Engineer: The target is a GAF domain-containing protein from Streptomyces, or possibly one domain of it: MRLLGRSGDGAAAEDFGFLGLLLAGDRDIAGFVERTIGQVVAYDERRGTDLLRTLDAYFTCGMSPARTKDELHVHVNTVAQRLERVGRLLGEDWQSPARALEIQLALRLHRLSAPPRH

The starting binder is a nanobody, numbered sequentially along its chain: QVQLQESGGGLVQAGGSLRLSCAKSGRSFIVFIMGWFRQAPGKEREFVAAIRLSNDETNYADSVKGRFTILRDKGMNTAYLQMNSLEPEDTAVYYCAALTHLGTNFRPMNFWGQGTQVTVSS

Modelled complex:
């Protein structure tokens, strides 16, 4: 399916990430978020790591490891190691334009699902 | 912001069946898990059943396995608890619950309904 001009195999609307959200409405938002970043969340839960926080900071910092390490107060090698692990969990193409957009959308949607502060 | 409304409670004879419904409204949060808990008089609230909305994975308390089935309507924001072979020990207030956090655990819920009474007579 190529409605937005981005690559992808033909499939049902839910198989196309955020395009599936637009076409199907709200029916599978939880599924999209879980399929997109769920392995990172599960890894963090299992290992007590901060991969999801690192990933969110990385995109917020313009995909700059140097700015990300400053934001997180860790060594740049730590950022690099965490991002390599993200790649093993999400696929090595995770920084491609289409995948990065999907991951950023999933991160934003996940923030909306967090409990209210206080 | 997530509002949960239970319905379908009532009085039923032992061996009978009852189906509870829970309607979710409010669209401020993504719901990842819906579930049912119950509280009998003088007891703590206990887990009954839950369903993960992304893949329909279910989890049940041992005391209800084989008798209760949790279901959901994908397009309608509704979860159901089908309760068969009811026993007097199933008498409780049944609460619908929802989790708006992504995670692997079925039990931590952060939104709750008001509850519906289920009474199973001998």
């Amino acid at each position: 399916m190529r409605l937005l001009g981005r690559s992808g195999d033909g499939a049902a609307a839910e198989d196309f990430g955020f395009l599936g959200l637009l076409l199907a409405g709200d029916r599978d938002i939880a599924g999209f978020v879980e399929r997109t970043i769920g392995q990172v969340v599960a890894y963090d839960e299992r290992r007590g790591t901060d991969l999801l926080r690192t990933l969110d900071a990385y995109f917020t910092c313009g995909m700059s490891p140097a700015r990300t390490k400053d934001e997180l107060h860790v060594h740049v090698n730590t950022v690099a190691q965490r991002l390599e692990r993200v790649g093993r969990l999400l696929g090595e193409d995770w920084q491609s334009p289409a995948r990065a957009l999907e991951i950023q959308l999933a991160l934003r949607l996940h923030r909306l699902s967090a409990p209210p502060r206080h | 912001q997530v509002q949960l409304q239970e319905s379908g409670g009532g009085l039923v004879q032992a061996g009978g069946s009852l189906r509870l419904s829970c309607a979710k409204s409010g669209r401020s949060f993504i719901v990842f898990i819906m579930g049912w808990f119950r509280q009998a008089p003088g007891k703590e609230r206990e887990f009954v059943a839950a369903i993960r909305l992304s893949n329909d994975e279910t989890n049940y308390a041992d005391s209800v396995k084989g008798r209760f089935t949790i279901l959901r309507d994908k397009g309608m924001n509704t979860a159901y608890l089908q309760m068969n072979s009811l026993e007097p020990e199933d008498t409780a207030v049944y609460y619908c619950a929802a989790l708006t956090h992504l995670g692997t655990n079925f039990r931590p819920m952060n939104f709750w309904g008001q509850g519906t009474q289920v009474t199973v007579s001998s």

Where does it sit?

Analyst: On a helical surface spanning target residues 27 to 45 and 109 to 113, plus the loop that follows. Nonpolar side chains there lie beside the acidic E34 and E45. Nothing here is measured; structures and binding effects all come from a model. Each mutant is built on and compared with the best design so far, the incumbent.

Engineer: Binder I30, in CDR1, rests on target I29, A30, L109 and S113, with a backbone hydrogen bond to S113. H101, in CDR3, lies against target A114 and P115. Does I30L/H101L push affinity up or down?

Analyst: Far down, by prediction. The model finds no reliable placement for the binder, and either swap could be responsible.

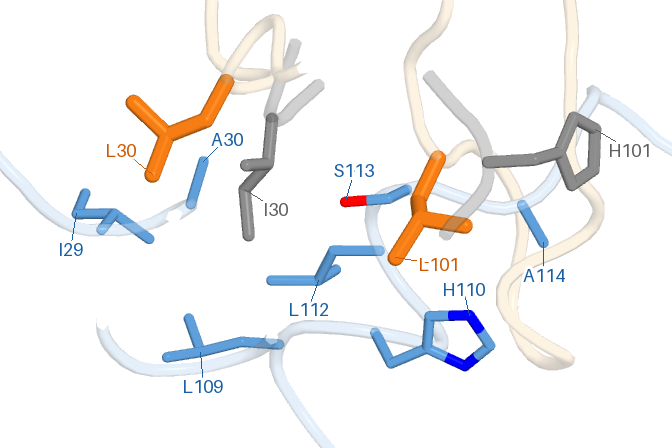
I30L/H101L overlaid on the incumbent's pose near target I29, A30 and A114, with old side chains gray, new ones orange and target residues blue. In every panel, a dashed line is a polar contact in that particular model; only those that persist from model to model count as bonds in the text.

Engineer: Take H101L alone, replacing that ring beside target A114 and P115. Does it gain or lose affinity?

Analyst: It loses a great deal of predicted affinity, again with no dependable pose. This swap suffices, perhaps because leucine lacks histidine's polar groups at the edge of the site.

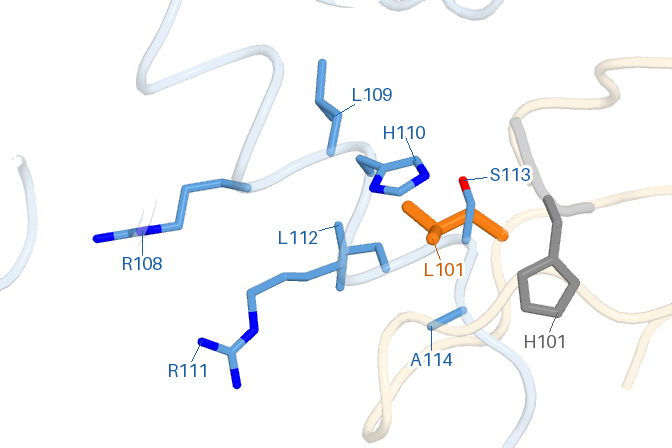
H101L overlaid on the incumbent's pose near target S113 and A114.

Engineer: Binder S54, in CDR2, touches and hydrogen-bonds to target E34. What happens with S54Y/H101L?

Analyst: Predicted binding falls steeply, and the pose is uncertain. H101L does that already, so we learn little about tyrosine.

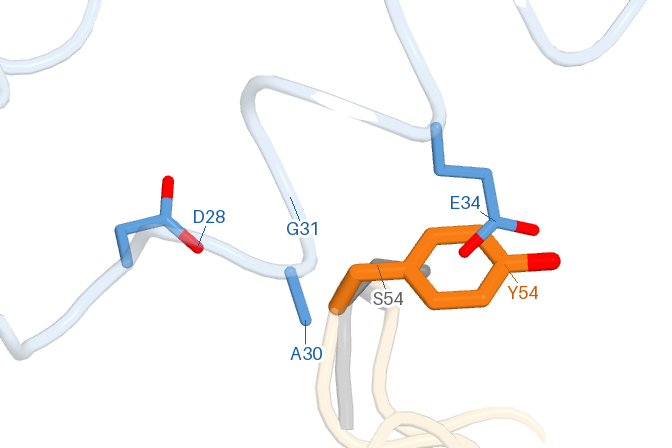
S54Y, from S54Y/H101L, overlaid on the incumbent's pose near target A30, G31 and E34.

Engineer: Binder R52 forms a salt bridge with target E34, alongside S54's hydrogen bond. Where does R52G/S54T land?

Analyst: Far below the incumbent in the predictions, with no convincing docking. Glycine removes the positive charge facing E34, a plausible cause, though threonine's extra methyl could also interfere.

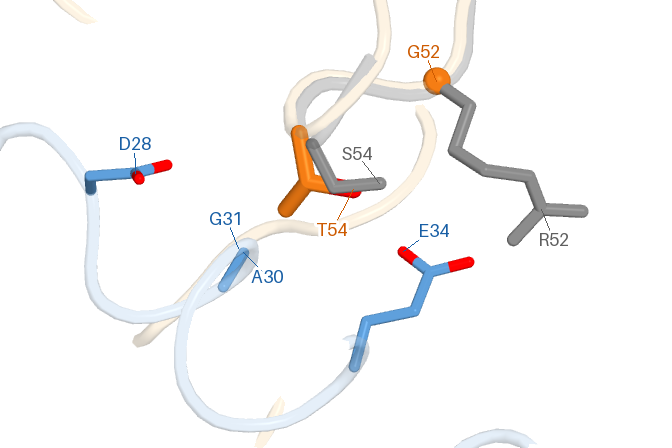
R52G/S54T overlaid on the incumbent's pose near target G31 and E34.

Engineer: Back at the histidine against target A114 and P115, does H101P make a weaker binder?

Analyst: Yes, much weaker as modelled, and without a settled pose. Proline removes the polar ring and restricts the backbone, which may distort CDR3.

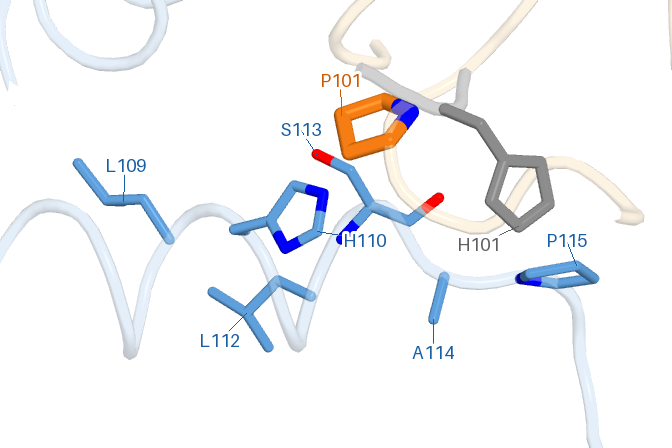
H101P overlaid on the incumbent's pose near target S113, A114 and P115.

Engineer: H101G removes that same side chain altogether. Up or down?

Analyst: Sharply down in the model, which cannot place it reliably. Taken with leucine and proline, this suggests the position needs both reach and some polarity.

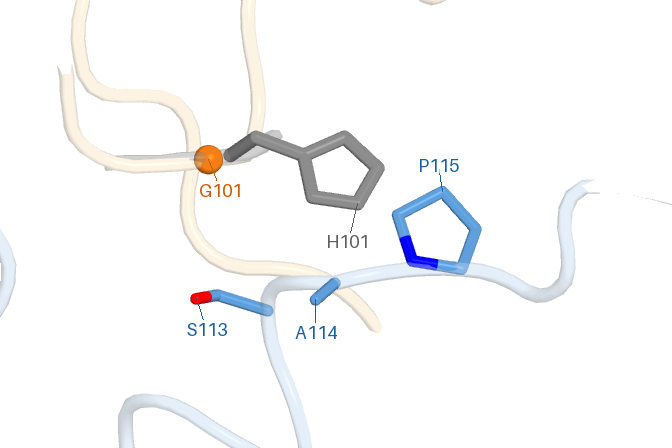
H101G near target S113, A114 and P115.

Engineer: The binder's R27, in CDR1, has no consistent target contact, while H101 meets the target loop. Does R27N/H101L gain or lose?

Analyst: It loses heavily in predicted affinity, and its position is unresolved. R27N doesn't rescue H101L, and its own effect stays hidden.

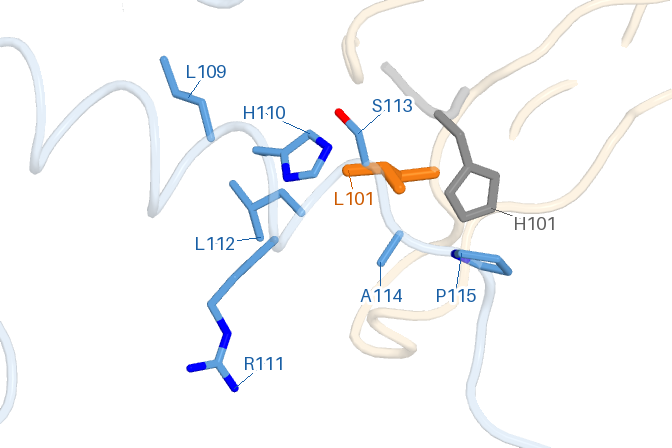
H101L, from R27N/H101L, overlaid on the incumbent's pose near target S113, A114 and P115.

Engineer: Binder F29 leans on target L112 and S113, and S54 bonds to target E34. What happens with F29Q/S54R?

Analyst: Binding likely drops a long way, as no trustworthy pose emerges. Arginine might complement E34, but may be too long for serine's space. The F29Q contribution can't be separated.

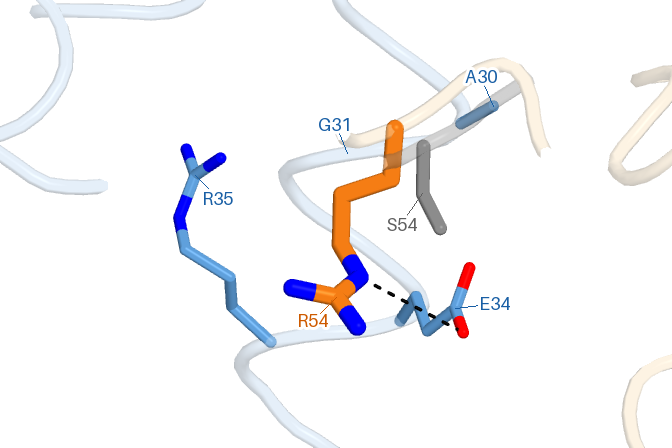
S54R, from F29Q/S54R, near target G31, E34 and R35.

Engineer: Binder L99, in CDR3, makes no lasting contact with the target. Where does L99Q land?

Analyst: Above the incumbent in predicted binding, so it takes over. Glutamine makes no lasting contact either, so contacts don't explain the gain. It may influence the loop's shape.

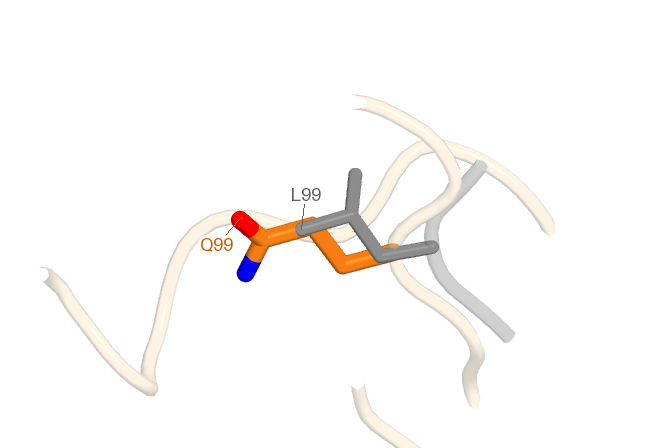
L99Q, with no target residue close enough to draw.

Engineer: Binder F32, in CDR1, now sits against target A30, V33, E34 and H110, while I30 keeps its patch around target I29 and L109. Is I30L/F32W weaker?

Analyst: Yes, predicted to be far weaker, with no credible pose. Tryptophan may be too large for the space between the helices, though it isn't tried alone.

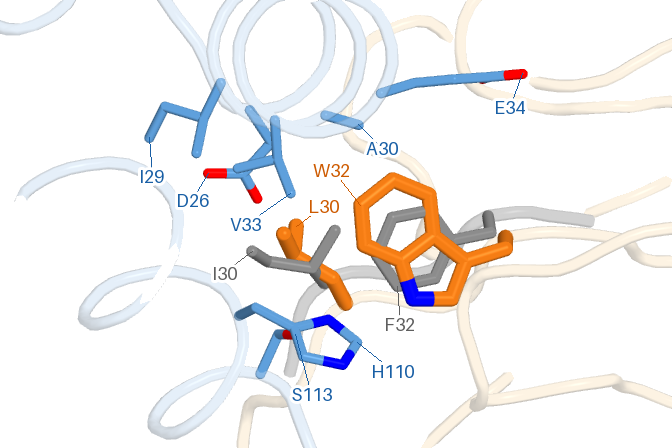
I30L/F32W near target I29, A30, V33 and H110.

Engineer: In this incumbent, binder F29 contacts target S113, and H101 still meets A114 and P115. Does F29E/H101Y move affinity up or down?

Analyst: Neither, the model suggests, and the incumbent stays. E29 only grazes target S113, while Y101 lies against P115. Unless the effects cancel, binder position 29 needn't be aromatic, and tyrosine's polar ring can stand in for histidine.

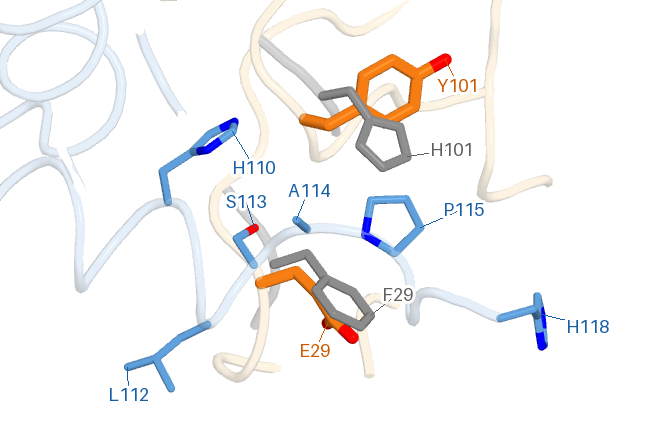
F29E/H101Y near target L112, S113 and P115.

Engineer: Binder G103, in CDR3, just brushes target V41 and E45, and F32 contacts target A30, V33, E34 and H110. Does F32Y/G103S gain or lose?

Analyst: It gains predicted affinity and becomes the incumbent. S103 hydrogen-bonds to target E45, while Y32 keeps the ring's contacts except H110. A small hydroxyl donor suits a carboxylate, so the new bond is a plausible explanation, but neither swap is isolated.

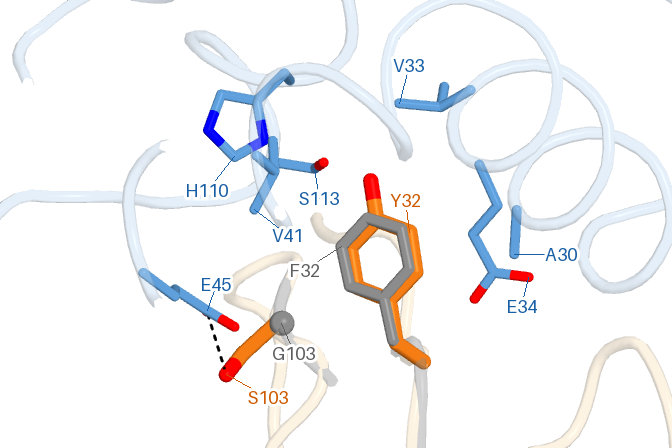
F32Y/G103S near target V33, E34, V41 and E45.

Engineer: Binder Y32 rests on target A30, V33 and E34, and H101 now only skims A114 and P115. What happens with Y32F/H101R?

Analyst: Predicted binding goes up, and both swaps carry forward. F32 regains target H110, and R101 lies along A114, despite the nearby positive charge of target R117. Binder T100 adds packing and a backbone hydrogen bond to target S113, and binder L102 adds a backbone bond to H110. CDR3 seems better seated, though either swap could be the cause.

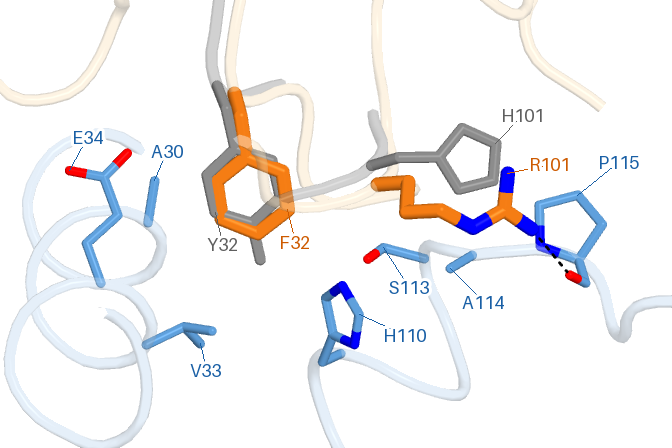
Y32F/H101R near target V33, H110, A114 and P115.

Engineer: Binder S103 bonds to target E45. T104 does too, through side chain and backbone, and touches target A42. Where does S103E/T104L land?

Analyst: Far below the incumbent, as computed. E103 puts a negative charge beside E45. L104 touches E45 and keeps the backbone bond, but loses the hydroxyl bond and the A42 contact. Repulsion and lost hydrogen bonds probably both contribute.

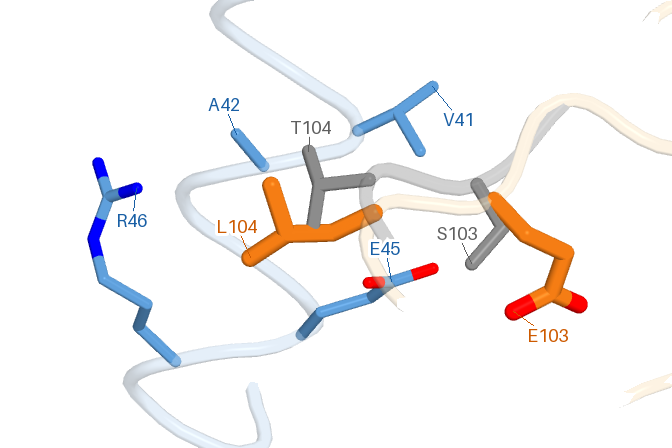
S103E/T104L near target V41, A42 and E45.

Engineer: With binder R101 against target A114 and S103 bonded to target E45, is R101G/S103G weaker?

Analyst: Yes, far weaker in the model. G101 hardly reaches target S113, and G103 only brushes V41 and E45. Binder T100 loses its packing and backbone bond to S113, and F32 loses target H110, although binder I30 recovers a backbone bond to S113. The glycines likely loosen CDR3 as well as removing contacts.

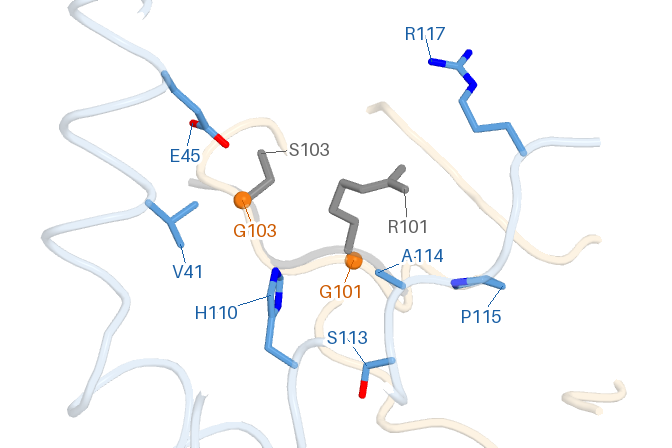
R101G/S103G near target E45, S113 and A114.

Engineer: Binder I30 touches target I29, A30, L109 and S113. Does I30L alone push affinity up or down?

Analyst: Neither direction, by prediction, so isoleucine stays. Leucine keeps those contacts and adds target V33, while binder R101 now touches target R117. The patch seems to accept either aliphatic shape. That points toward tryptophan as the trouble in I30L/F32W, though the background differs.

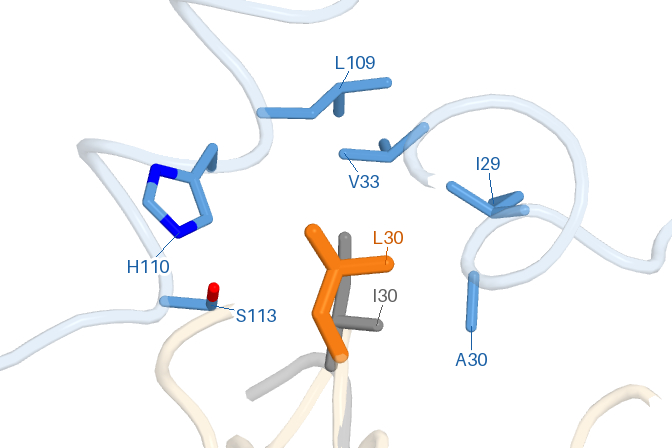
I30L near target I29, A30, V33 and L109.

Engineer: Binder L102 nestles among target E34, I37, V41 and H110, with a backbone bond to H110, and S103 bonds to target E45. Does L102M/S103E gain or lose?

Analyst: It loses much of its predicted affinity. M102 also reaches target V33 and G38 but lacks the backbone bond, and E103 again faces E45. Both S103E mutants fare badly, which suggests repulsion, though methionine isn't cleared.

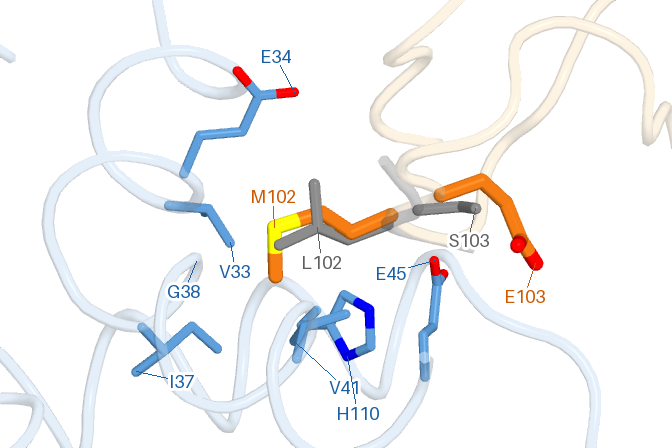
L102M/S103E near target I37, V41, E45 and H110.

Engineer: Which design is best overall?

Analyst: The one carrying L99Q/H101R/G103S, predicted to bind far better than the start, with moderate confidence in its interface: QVQLQESGGGLVQAGGSLRLSCAKSGRSFIVFIMGWFRQAPGKEREFVAAIRLSNDETNYADSVKGRFTILRDKGMNTAYLQMNSLEPEDTAVYYCAAQTRLSTNFRPMNFWGQGTQVTVSS

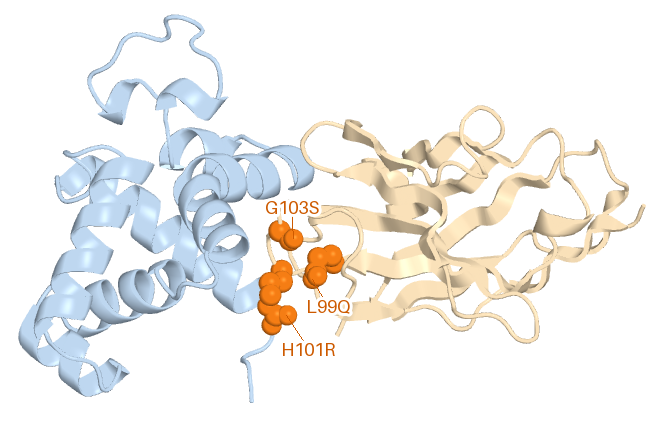
The final complex, with target pale blue, binder pale orange and side chains that differ from the start as orange spheres.

Engineer: What does this target want from a binder?

Analyst: The predictions favor nonpolar contacts flanked by partners for the target's acids. Binder positions 30, 32 and 102 cover the helices, with isoleucine or leucine at 30, a ring no larger than tyrosine at 32, and leucine at 102. Binder R52 and S54 engage target E34, small hydroxyl side chains at binder 103 and 104 engage target E45, and binder T100 holds target S113.

Binder position 101 appears to need a sizeable side chain with a polar group: arginine in the best design, with histidine and tyrosine also workable. Glutamine is favored over leucine at 99, for reasons the contacts don't reveal.

The predictions argue against leucine, proline or glycine at 101. On evidence from paired swaps only, they also discourage glutamate at 103, tryptophan at 32, and disturbing the arginine and serine that face target E34.